# Editing a minibinder against an Olsenella helix-turn-helix protein

The starting design is a 93-residue minibinder that rests its second and third helices against a DNA-binding helix-turn-helix protein from Olsenella. All structures and binding outcomes here come from computation, not from measurement.

Target: MSLQLKRIRKERGLTQRVMAEKLNVDWRTYGAWERGAHSISLAQAYECAEVLGCSIDEIAGHNTKKIYEDPYQAELNRCWNAMGERRKAALLVTARDAVMAERGDAQRNSLGEGVA

Starting design: NNLSPAGRAAYEEMVALLEVQKQMIANFIKAVKDAGGKSQKQINFITETFFEDVVDDYSDAAKELGLSEEITERLVDELYDVFDRNHKENFGQ

Predicted complex (target, then binder):
């Protein structure tokens, strides 16, 4: 686990000792986590995230940007979330049909129809 | 390595620095007490944030000189002992 614990903790205005108290761990142990001298379990990382009000991804330094949603995906999600179940089912049929069409095009190109 | 001449020189350098850091911690805590006019919460925040910076700098220096984490953490424990003792002596905490 790398060092984003320290940055996020300082942003929240907590000392290591206060952080350790909130986690119910010895403050020397918590300090060692921040220095990278001791590894932490996933359960401990979840507890840290809960105390800090952040995600485990943020603690790990995993960049979950953003990049994350291309504009088409974001719009599809908004539309999906605004639909009732009947229309969701109909949209899903259309999407599955499109996927099958894409596979058919790929096979045609692979079989040499795209070579011409 | 701990046994190489370079490893022994790095260890000896960090032990010498440790004594300087111990004295600095003791002096800072005493200065906070002597200044007065602070709540216990303010005292804890000021002394604890100072201590965190000292430990971080010490640990970084040890890493730069190539000391193992095991040795570094043993030396860092001595800084915690000095902090705890001086904090208790000056503030009862």
């Amino acid at each position: 686990m790398s060092l984003q614990l320290k940055r996020i903790r300082k942003e929240r205005g907590l000392t290591q000792r206060v952080m350790a108290e909130k986690l119910n761990v010895d403050w020397r142990t918590y300090g060692a986590w921040e220095r990278g001298a001791h590894s932490i379990s996933l359960a401990q990382a979840y507890e840290c995230a809960e105390v800090l009000g952040c995600s485990i991804d943020e603690i790990a330094g995993h960049n979950t940007k953003k990049i994350y949603e291309d504009p088409y995906q974001a719009e599809l999600n908004r539309c999906w979330n605004a639909m009732g179940e009947r229309r969701k089912a109909a949209l899903l049929v259309t999407a599955r049909d499109a996927v099958m069409a894409e596979r058919g095009d790929a096979q045609r190109n692979s079989l040499g129809e795209g070579v011409a | 390595n701990n046994l190489s001449p370079a490893g022994r020189a790095a260890y000896e350098e960090m032990v010498a620095l440790l004594e300087v850091q111990k004295q600095m911690i003791a002096n800072f805590i005493k200065a906070v007490k002597d200044a007065g006019g602070k709540s216990q919460k303010q005292i804890n925040f000021i002394t604890e944030t100072f201590f965190e910076d000292v430990v971080d700098d010490y640990s970084d220096a040890a890493k730069e000189l190539g000391l193992s984490e095991e040795i570094t953490e043993r030396l860092v424990d001595e800084l915690y002992d000095v902090f705890d003792r001086n904090h208790k002596e000056n503030f009862g905490q």

Throughout, residues numbered below 38 are the target's, and the rest are the binder's.

On binder helix 2, Glu52, Asp53 and Asp56 form salt bridges with target Arg9, Lys10 and Lys6, respectively. Glu48 hydrogen-bonds to Thr15, while Phe45 lies against Thr15, Phe51 against Trp27 and Val55 against Arg35. On helix 3, Glu73 pairs with Arg35, and Asp81 and Asp84 with Arg28. Tyr80 and Phe83 both meet Trp27.

Each step edits the current lead, the best design so far, and is compared with it.

## Step 1: Glu48→Ala, Glu52→Gln, Glu69→Met

What happens when three glutamates become uncharged?

Result: The variant ranks far worse and cannot be placed reliably on the target. Alanine cannot make Glu48's hydrogen bond to Thr15, nor glutamine Glu52's salt bridge to Arg9, whereas Glu69 only grazed Gly36 and Ala37. The first two losses are plausible causes, but neither is isolated.

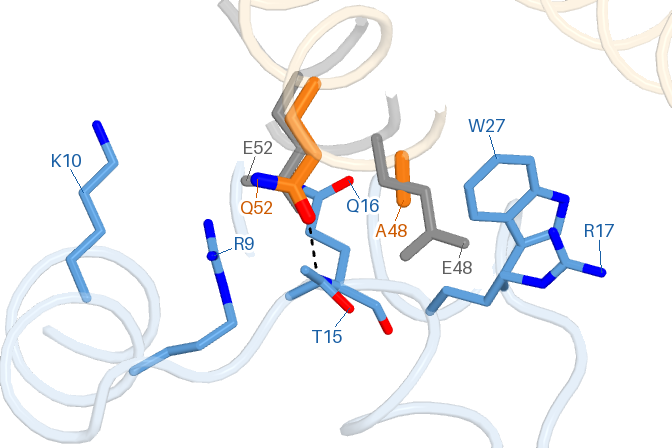
Glu52→Gln and Glu48→Ala near Arg9, Thr15 and Arg17, with old side chains gray, new ones orange and target residues blue. Only one of the repeated predictions is pictured each time, with dashes for its possible hydrogen bonds; the text goes by what most predictions agree on, which may be fewer bonds.

## Step 2: Glu48→Gln, Val55→Ile, Glu69→Tyr

How does an amide fare alongside two larger side chains?

Result: The combination is predicted to be neutral, so the current lead stays. Gln48 keeps the Thr15 hydrogen bond, Ile55 still meets Arg35, and Tyr69 settles against Gly36 and Ala37. Position 48 may not need a charge, although the edits could offset each other.

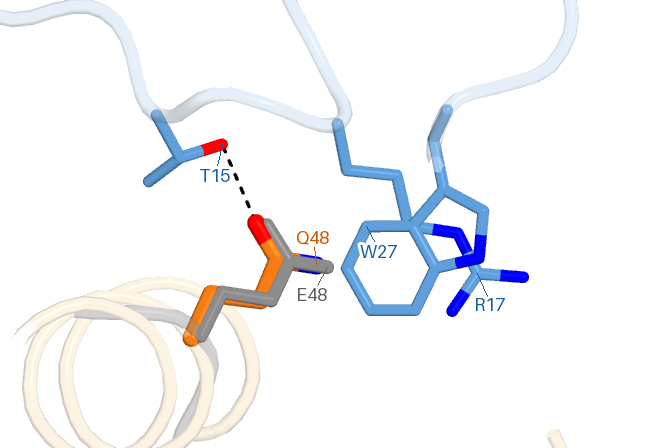
Glu48→Gln beside target Thr15, Arg17 and Trp27.

## Step 3: Asp77→Ser

What does a small hydroxyl do on helix 3?

Result: The ranking is about unchanged, and the edit is not kept. Ser77 retains the backbone hydrogen bond to target Arg28 and adds one through its side chain. The Asp53–Lys10 salt bridge disappears, perhaps cancelling that gain.

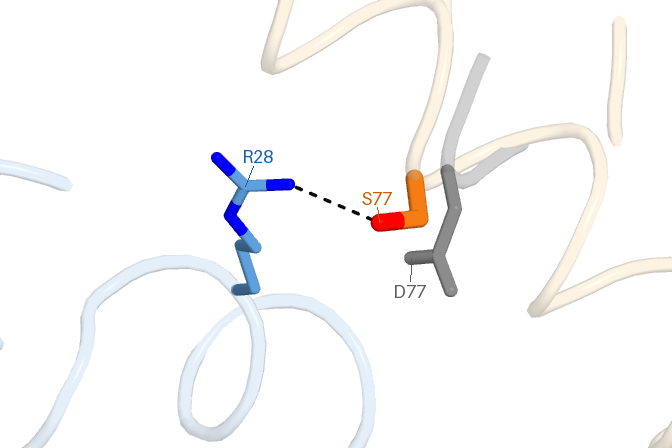
Asp77→Ser beside target Arg28.

## Step 4: Glu73→Gln, Tyr80→Gly, Asp84→Glu

How does helix 3 respond to these edits together?

Result: This is a far poorer predicted binder, with no dependable placement. Gln73 lacks the charge that paired with Arg35, and Glu84 lengthens a partner of Arg28. Glycine removes the ring lying against Trp27 and Arg28 and may loosen the helix. Their separate effects are unknown.

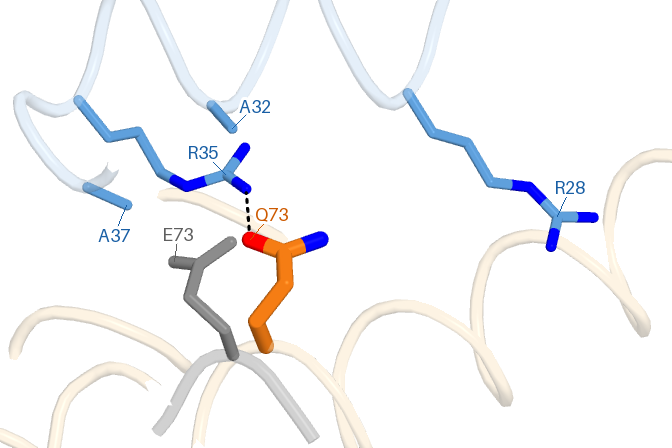
Glu73→Gln near target Arg28, Arg35 and Ala37.

## Step 5: Lys63→Arg

Does it matter which positive residue sits here on helix 2?

Result: The modelled interface improves, and Arg63 enters the current lead. Lys63 only brushed target Arg35, but arginine hydrogen-bonds to its backbone, probably helped by the guanidinium group's reach and multiple donors. The gain comes despite losing the Glu52–Thr15 contact and the Asp53–Lys10 bridge.

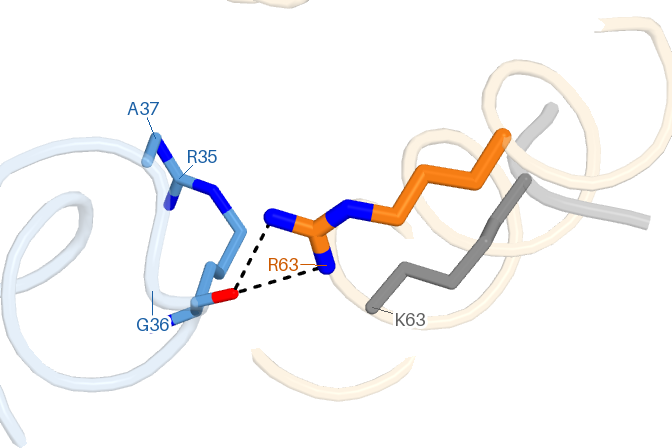
Lys63→Arg beside target Arg35, Gly36 and Ala37.

## Step 6: Arg63→Lys, Tyr80→Trp, Phe83→Tyr

What follows from restoring lysine and enlarging two aromatics?

Result: The set is predicted to be strongly deleterious, and the binding arrangement becomes uncertain. The reversal removes the arginine that bonded to the Arg35 backbone. Since earlier designs docked with Lys63, crowding by the aromatics around Trp27 is a reasonable suspicion, though neither is tested alone.

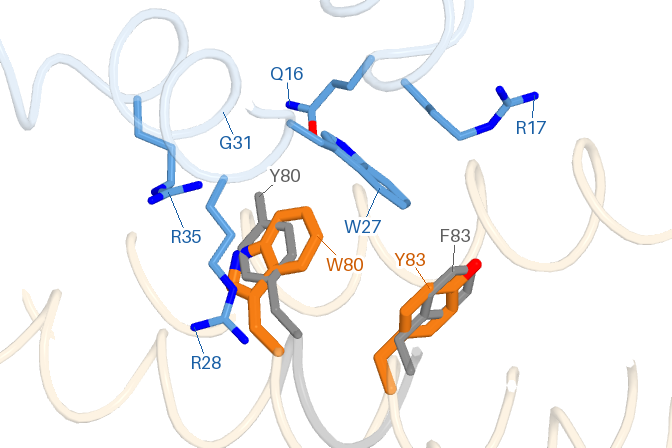
Tyr80→Trp and Phe83→Tyr near target Trp27 and Arg28.

## Step 7: Glu52→Asp

What is the effect of shortening this helix 2 acid?

Result: The design ranks worse. Asp52 keeps the Arg9 salt bridge and the hydrogen bond to the Gln16 backbone, and Asp53 regains Lys10. These contacts do not explain the decline, though a shorter side chain may reach its partners less comfortably.

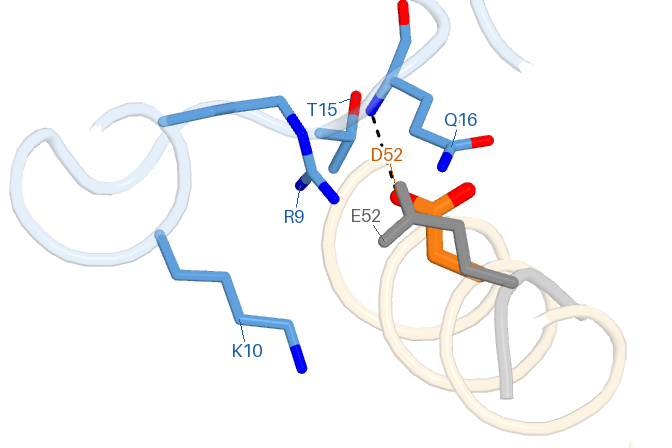
Glu52→Asp among target Arg9, Lys10, Thr15 and Gln16.

## Step 8: Asp77→Ser

How does this serine fare with Arg63 present?

Result: It is predicted to be beneficial and joins the current lead. Serine again adds a side-chain hydrogen bond to Arg28, and Glu69 now rests against Ala37. Unlike in step 3, there is no Asp53–Lys10 bridge to lose, which may account for the difference.

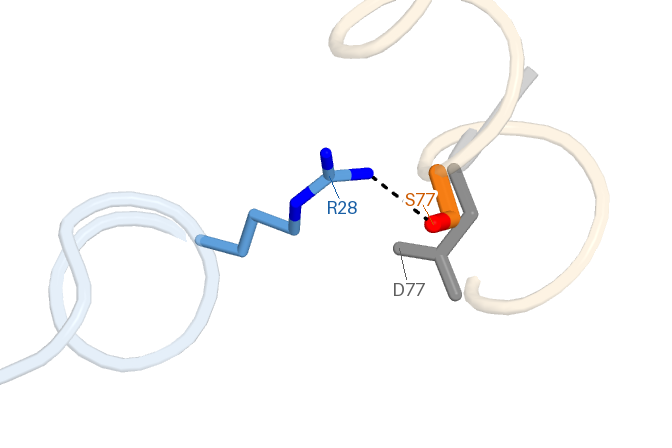
Asp77→Ser next to target Arg28.

## Step 9: Val76→Ile

What does an extra carbon do here on helix 3?

Result: The modelled interface deteriorates. Ile76 presses against target Arg35, which valine hardly reached, but Tyr80 loses its hydrogen bond to that arginine and Glu69 leaves Ala37. The added bulk may disturb its neighbours.

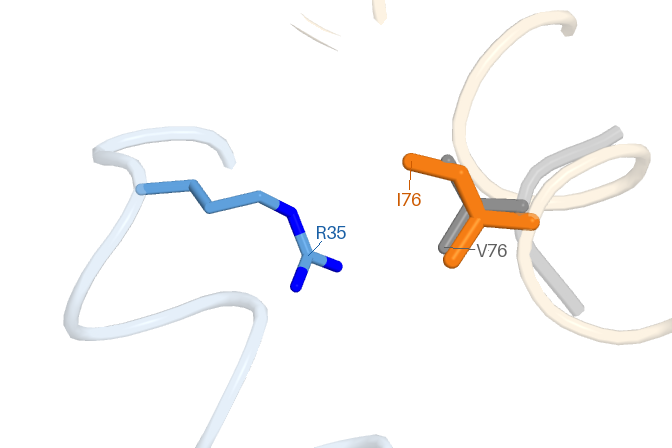
Val76→Ile beside target Arg35.

## Step 10: Glu69→Tyr

How does this helix 3 tyrosine perform on its own?

Result: It gives a poorer predicted binder. Tyr69 covers Gly36 as well as Ala37, and the Glu52–Thr15 and Asp53–Lys10 contacts return. However, Arg63 loses its bond to the Arg35 backbone, suggesting that the ring competes for room at this loop.

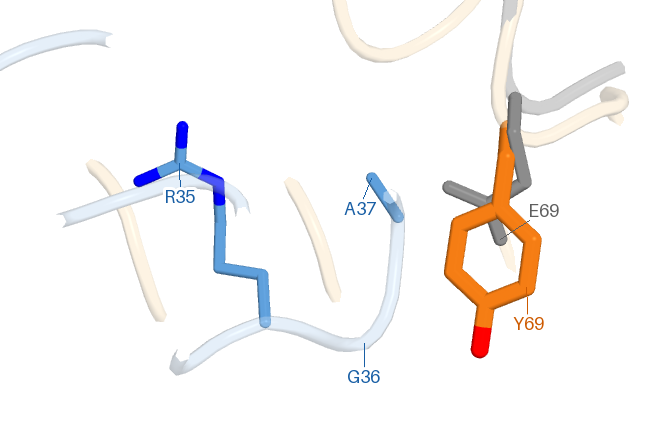
Glu69→Tyr near target Arg35, Gly36 and Ala37.

## Step 11: Tyr80→Ile

What happens when a branched hydrocarbon replaces this ring?

Result: The variant ranks far worse. Ile80 still touches Trp27 and Arg28 but cannot hydrogen-bond to Arg35. Ser77 also loses its backbone bond to Arg28, and a new Glu48–Arg17 salt bridge does not compensate. Greasy contact alone seems insufficient here.

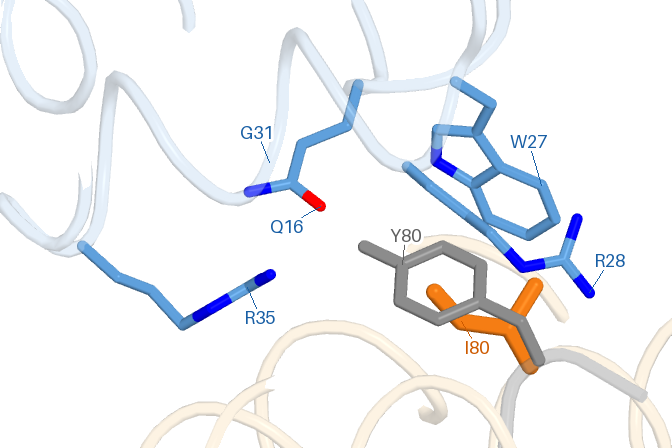
Tyr80→Ile among target Trp27, Arg28 and Arg35.

## Step 12: Glu52→Tyr, Asp56→Arg, Arg63→Ser

How does helix 2 fare with its charges rearranged?

Result: The predicted effect is severely deleterious, and no trustworthy complex emerges. The edits remove the groups that held Arg9, Lys6 and the Arg35 backbone. Arg56 would also bring positive charge toward Lys6, but no single edit can be blamed.

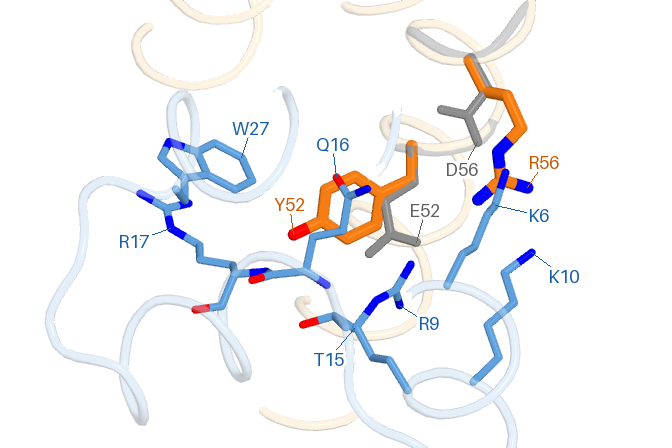
Glu52→Tyr and Asp56→Arg near target Lys6 and Arg9, with the variant superimposed on the earlier design's pose.

## Step 13: Tyr80→Gln

What about a flexible polar side chain at this position?

Result: The modelled interface deteriorates sharply. Gln80 reaches Trp27 and Arg28 but makes no hydrogen bond to Arg35. The Ser77 backbone bond and an Asp84–Arg17 bridge vanish, while Glu48 and Asp53 gain contacts. Together with step 11, this suggests that the site favors tyrosine's flat ring and hydroxyl.

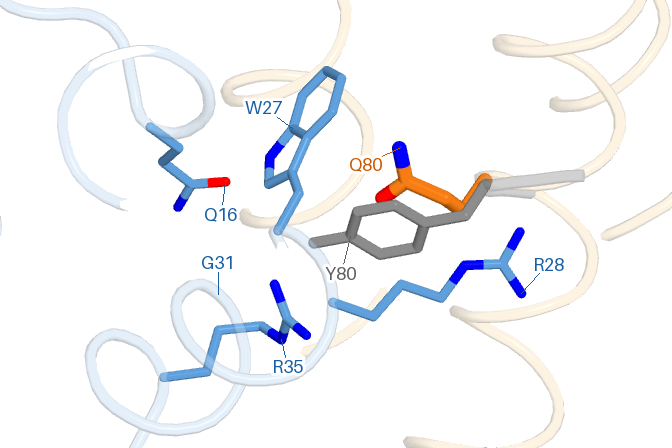
Tyr80→Gln among target Trp27, Arg28 and Arg35.

## Step 14: Phe45→Asn

What does a small amide do in place of this helix 2 aromatic?

Result: The edit is predicted to be deleterious. Phe45 lay against target Thr15, whereas asparagine scarcely reaches it. The ring probably provides useful nonpolar cover for the threonine.

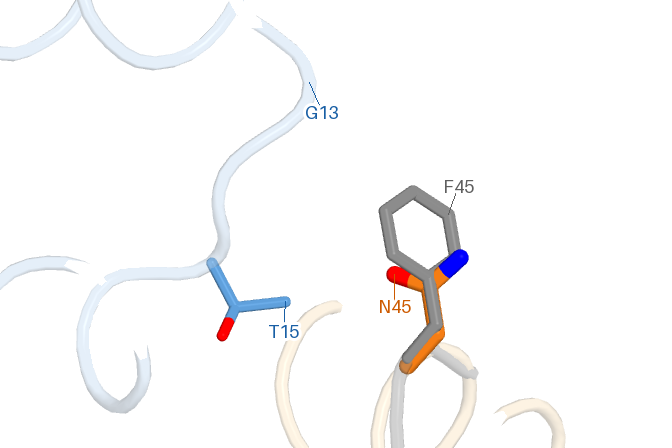
Phe45→Asn near target Gly13 and Thr15.

## Step 15: Glu52→Asp

How does the shorter acid fare with Ser77 present?

Result: This time it ranks far worse. Asp52 holds Arg9 and bonds to the Gln16 backbone, and Asp53 regains Lys10, while Glu69 slips off Ala37. The contacts hardly explain so large a drop, but both attempts favor glutamate's length.

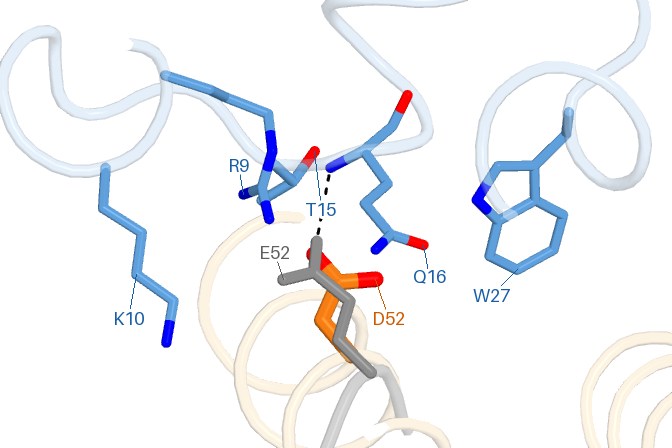
Glu52→Asp near target Arg9, Lys10 and Gln16.

## Step 16: Glu48→Lys

What follows from reversing this charge on helix 2?

Result: The variant is a much poorer predicted binder, and its position on the target is unresolved. Glu48 hydrogen-bonded to Thr15 and lay against Arg17. Lysine cannot accept that bond and may repel the arginine, whereas the glutamine of step 2 preserved both contacts.

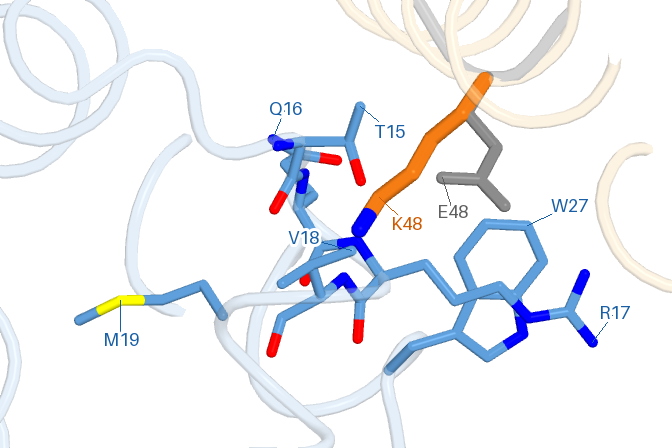
Glu48→Lys near target Thr15 and Arg17, with the variant overlaid on the earlier design's pose.

## Step 17: Ser77→Asn

How does an amide compare with the hydroxyl?

Result: Asparagine ranks worse. It keeps the hydrogen bonds to Arg28, though Glu69 loses Ala37. The contacts offer little explanation, but serine's smaller size may suit the site better than either asparagine or aspartate.

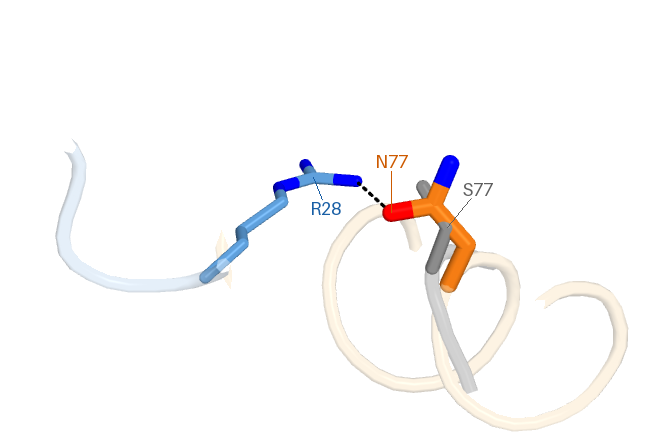
Ser77→Asn beside target Arg28.

## Step 18: Ser59→Asp

What does another acid on helix 2 do?

Result: The modelled interface deteriorates. Asp59 comes closer to target Arg35 than serine did but forms no salt bridge, and Tyr80 loses its hydrogen bond to that arginine. As in step 9, extra contact may upset the arrangement around Arg35.

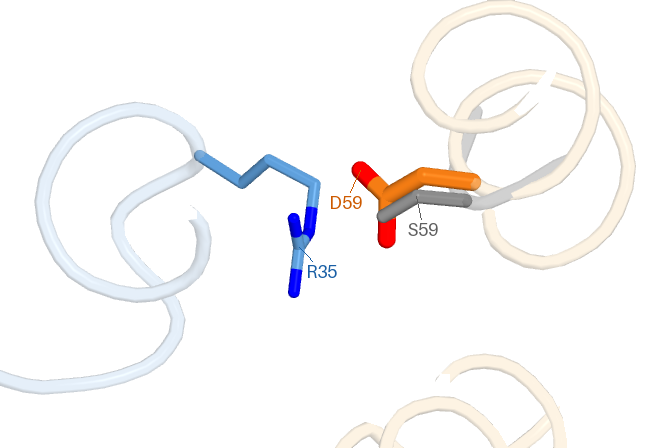
Ser59→Asp beside target Arg35.

## Step 19: Lys38→Met, Ala61→Lys, Glu69→Asp

What comes of editing a loop and both helices together?

Result: The variant is a better predicted binder and becomes the current lead. Binder positions 38, in the loop, and 61, on helix 2, have no lasting target contact before or after. Asp69 meets Ala37 as glutamate did. The contacts do not explain the gain, and no edit can take individual credit.

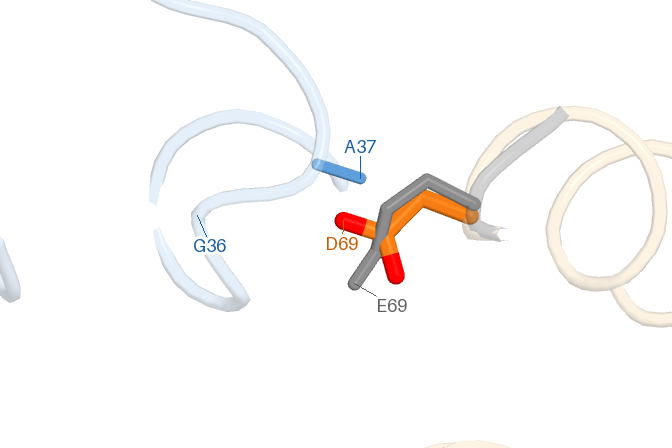
Glu69→Asp beside target Gly36 and Ala37.

## The final design

The best design overall carries Lys38→Met, Ala61→Lys, Lys63→Arg, Glu69→Asp and Asp77→Ser. It ranks far better than the start, and its interface is predicted with confidence.

Final design: NNLSPAGRAAYEEMVALLEVQKQMIANFIKAVKDAGGMSQKQINFITETFFEDVVDDYSDKARELGLSDEITERLVSELYDVFDRNHKENFGQ

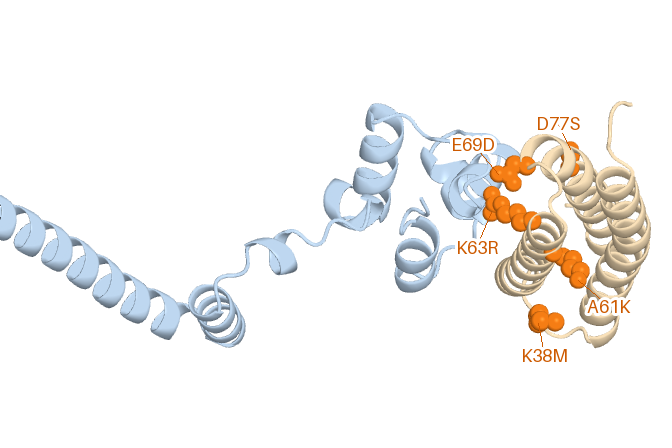
The final complex, with the target pale blue, the binder pale orange and side chains that differ from the start as orange spheres.

## What this target wants from a binder

The predictions favor acids facing the target's positive residues: Glu52 at Arg9, Asp56 at Lys6, Glu73 at Arg35, Asp81 at Arg28, and Asp84 at Arg17 and Arg28. Glutamate is preferred to aspartate at 52, even though it ends up near the like-charged target Glu34. The other pairings persist but are never tested singly, and the Asp53–Lys10 bridge appears dispensable.

Aromatics supply much of the nonpolar contact, with Phe45 on Thr15 and Phe51, Tyr80 and Phe83 around Trp27. Tyrosine outranks both single replacements at 80. Its hydrogen bond to Arg35 is absent from the final model, so the ring may matter more than the hydroxyl.

For hydrogen bonding, the predictions favor an acceptor at 48 for Thr15, arginine at 63 for the Arg35 backbone and, with that arginine present, a small serine at 77 for Arg28. They disfavor lysine at 48, small or nonaromatic replacements at 45 and 80, and added bulk at 59, 69 or 76, where closer contact with the target comes at the expense of existing hydrogen bonds to Arg35.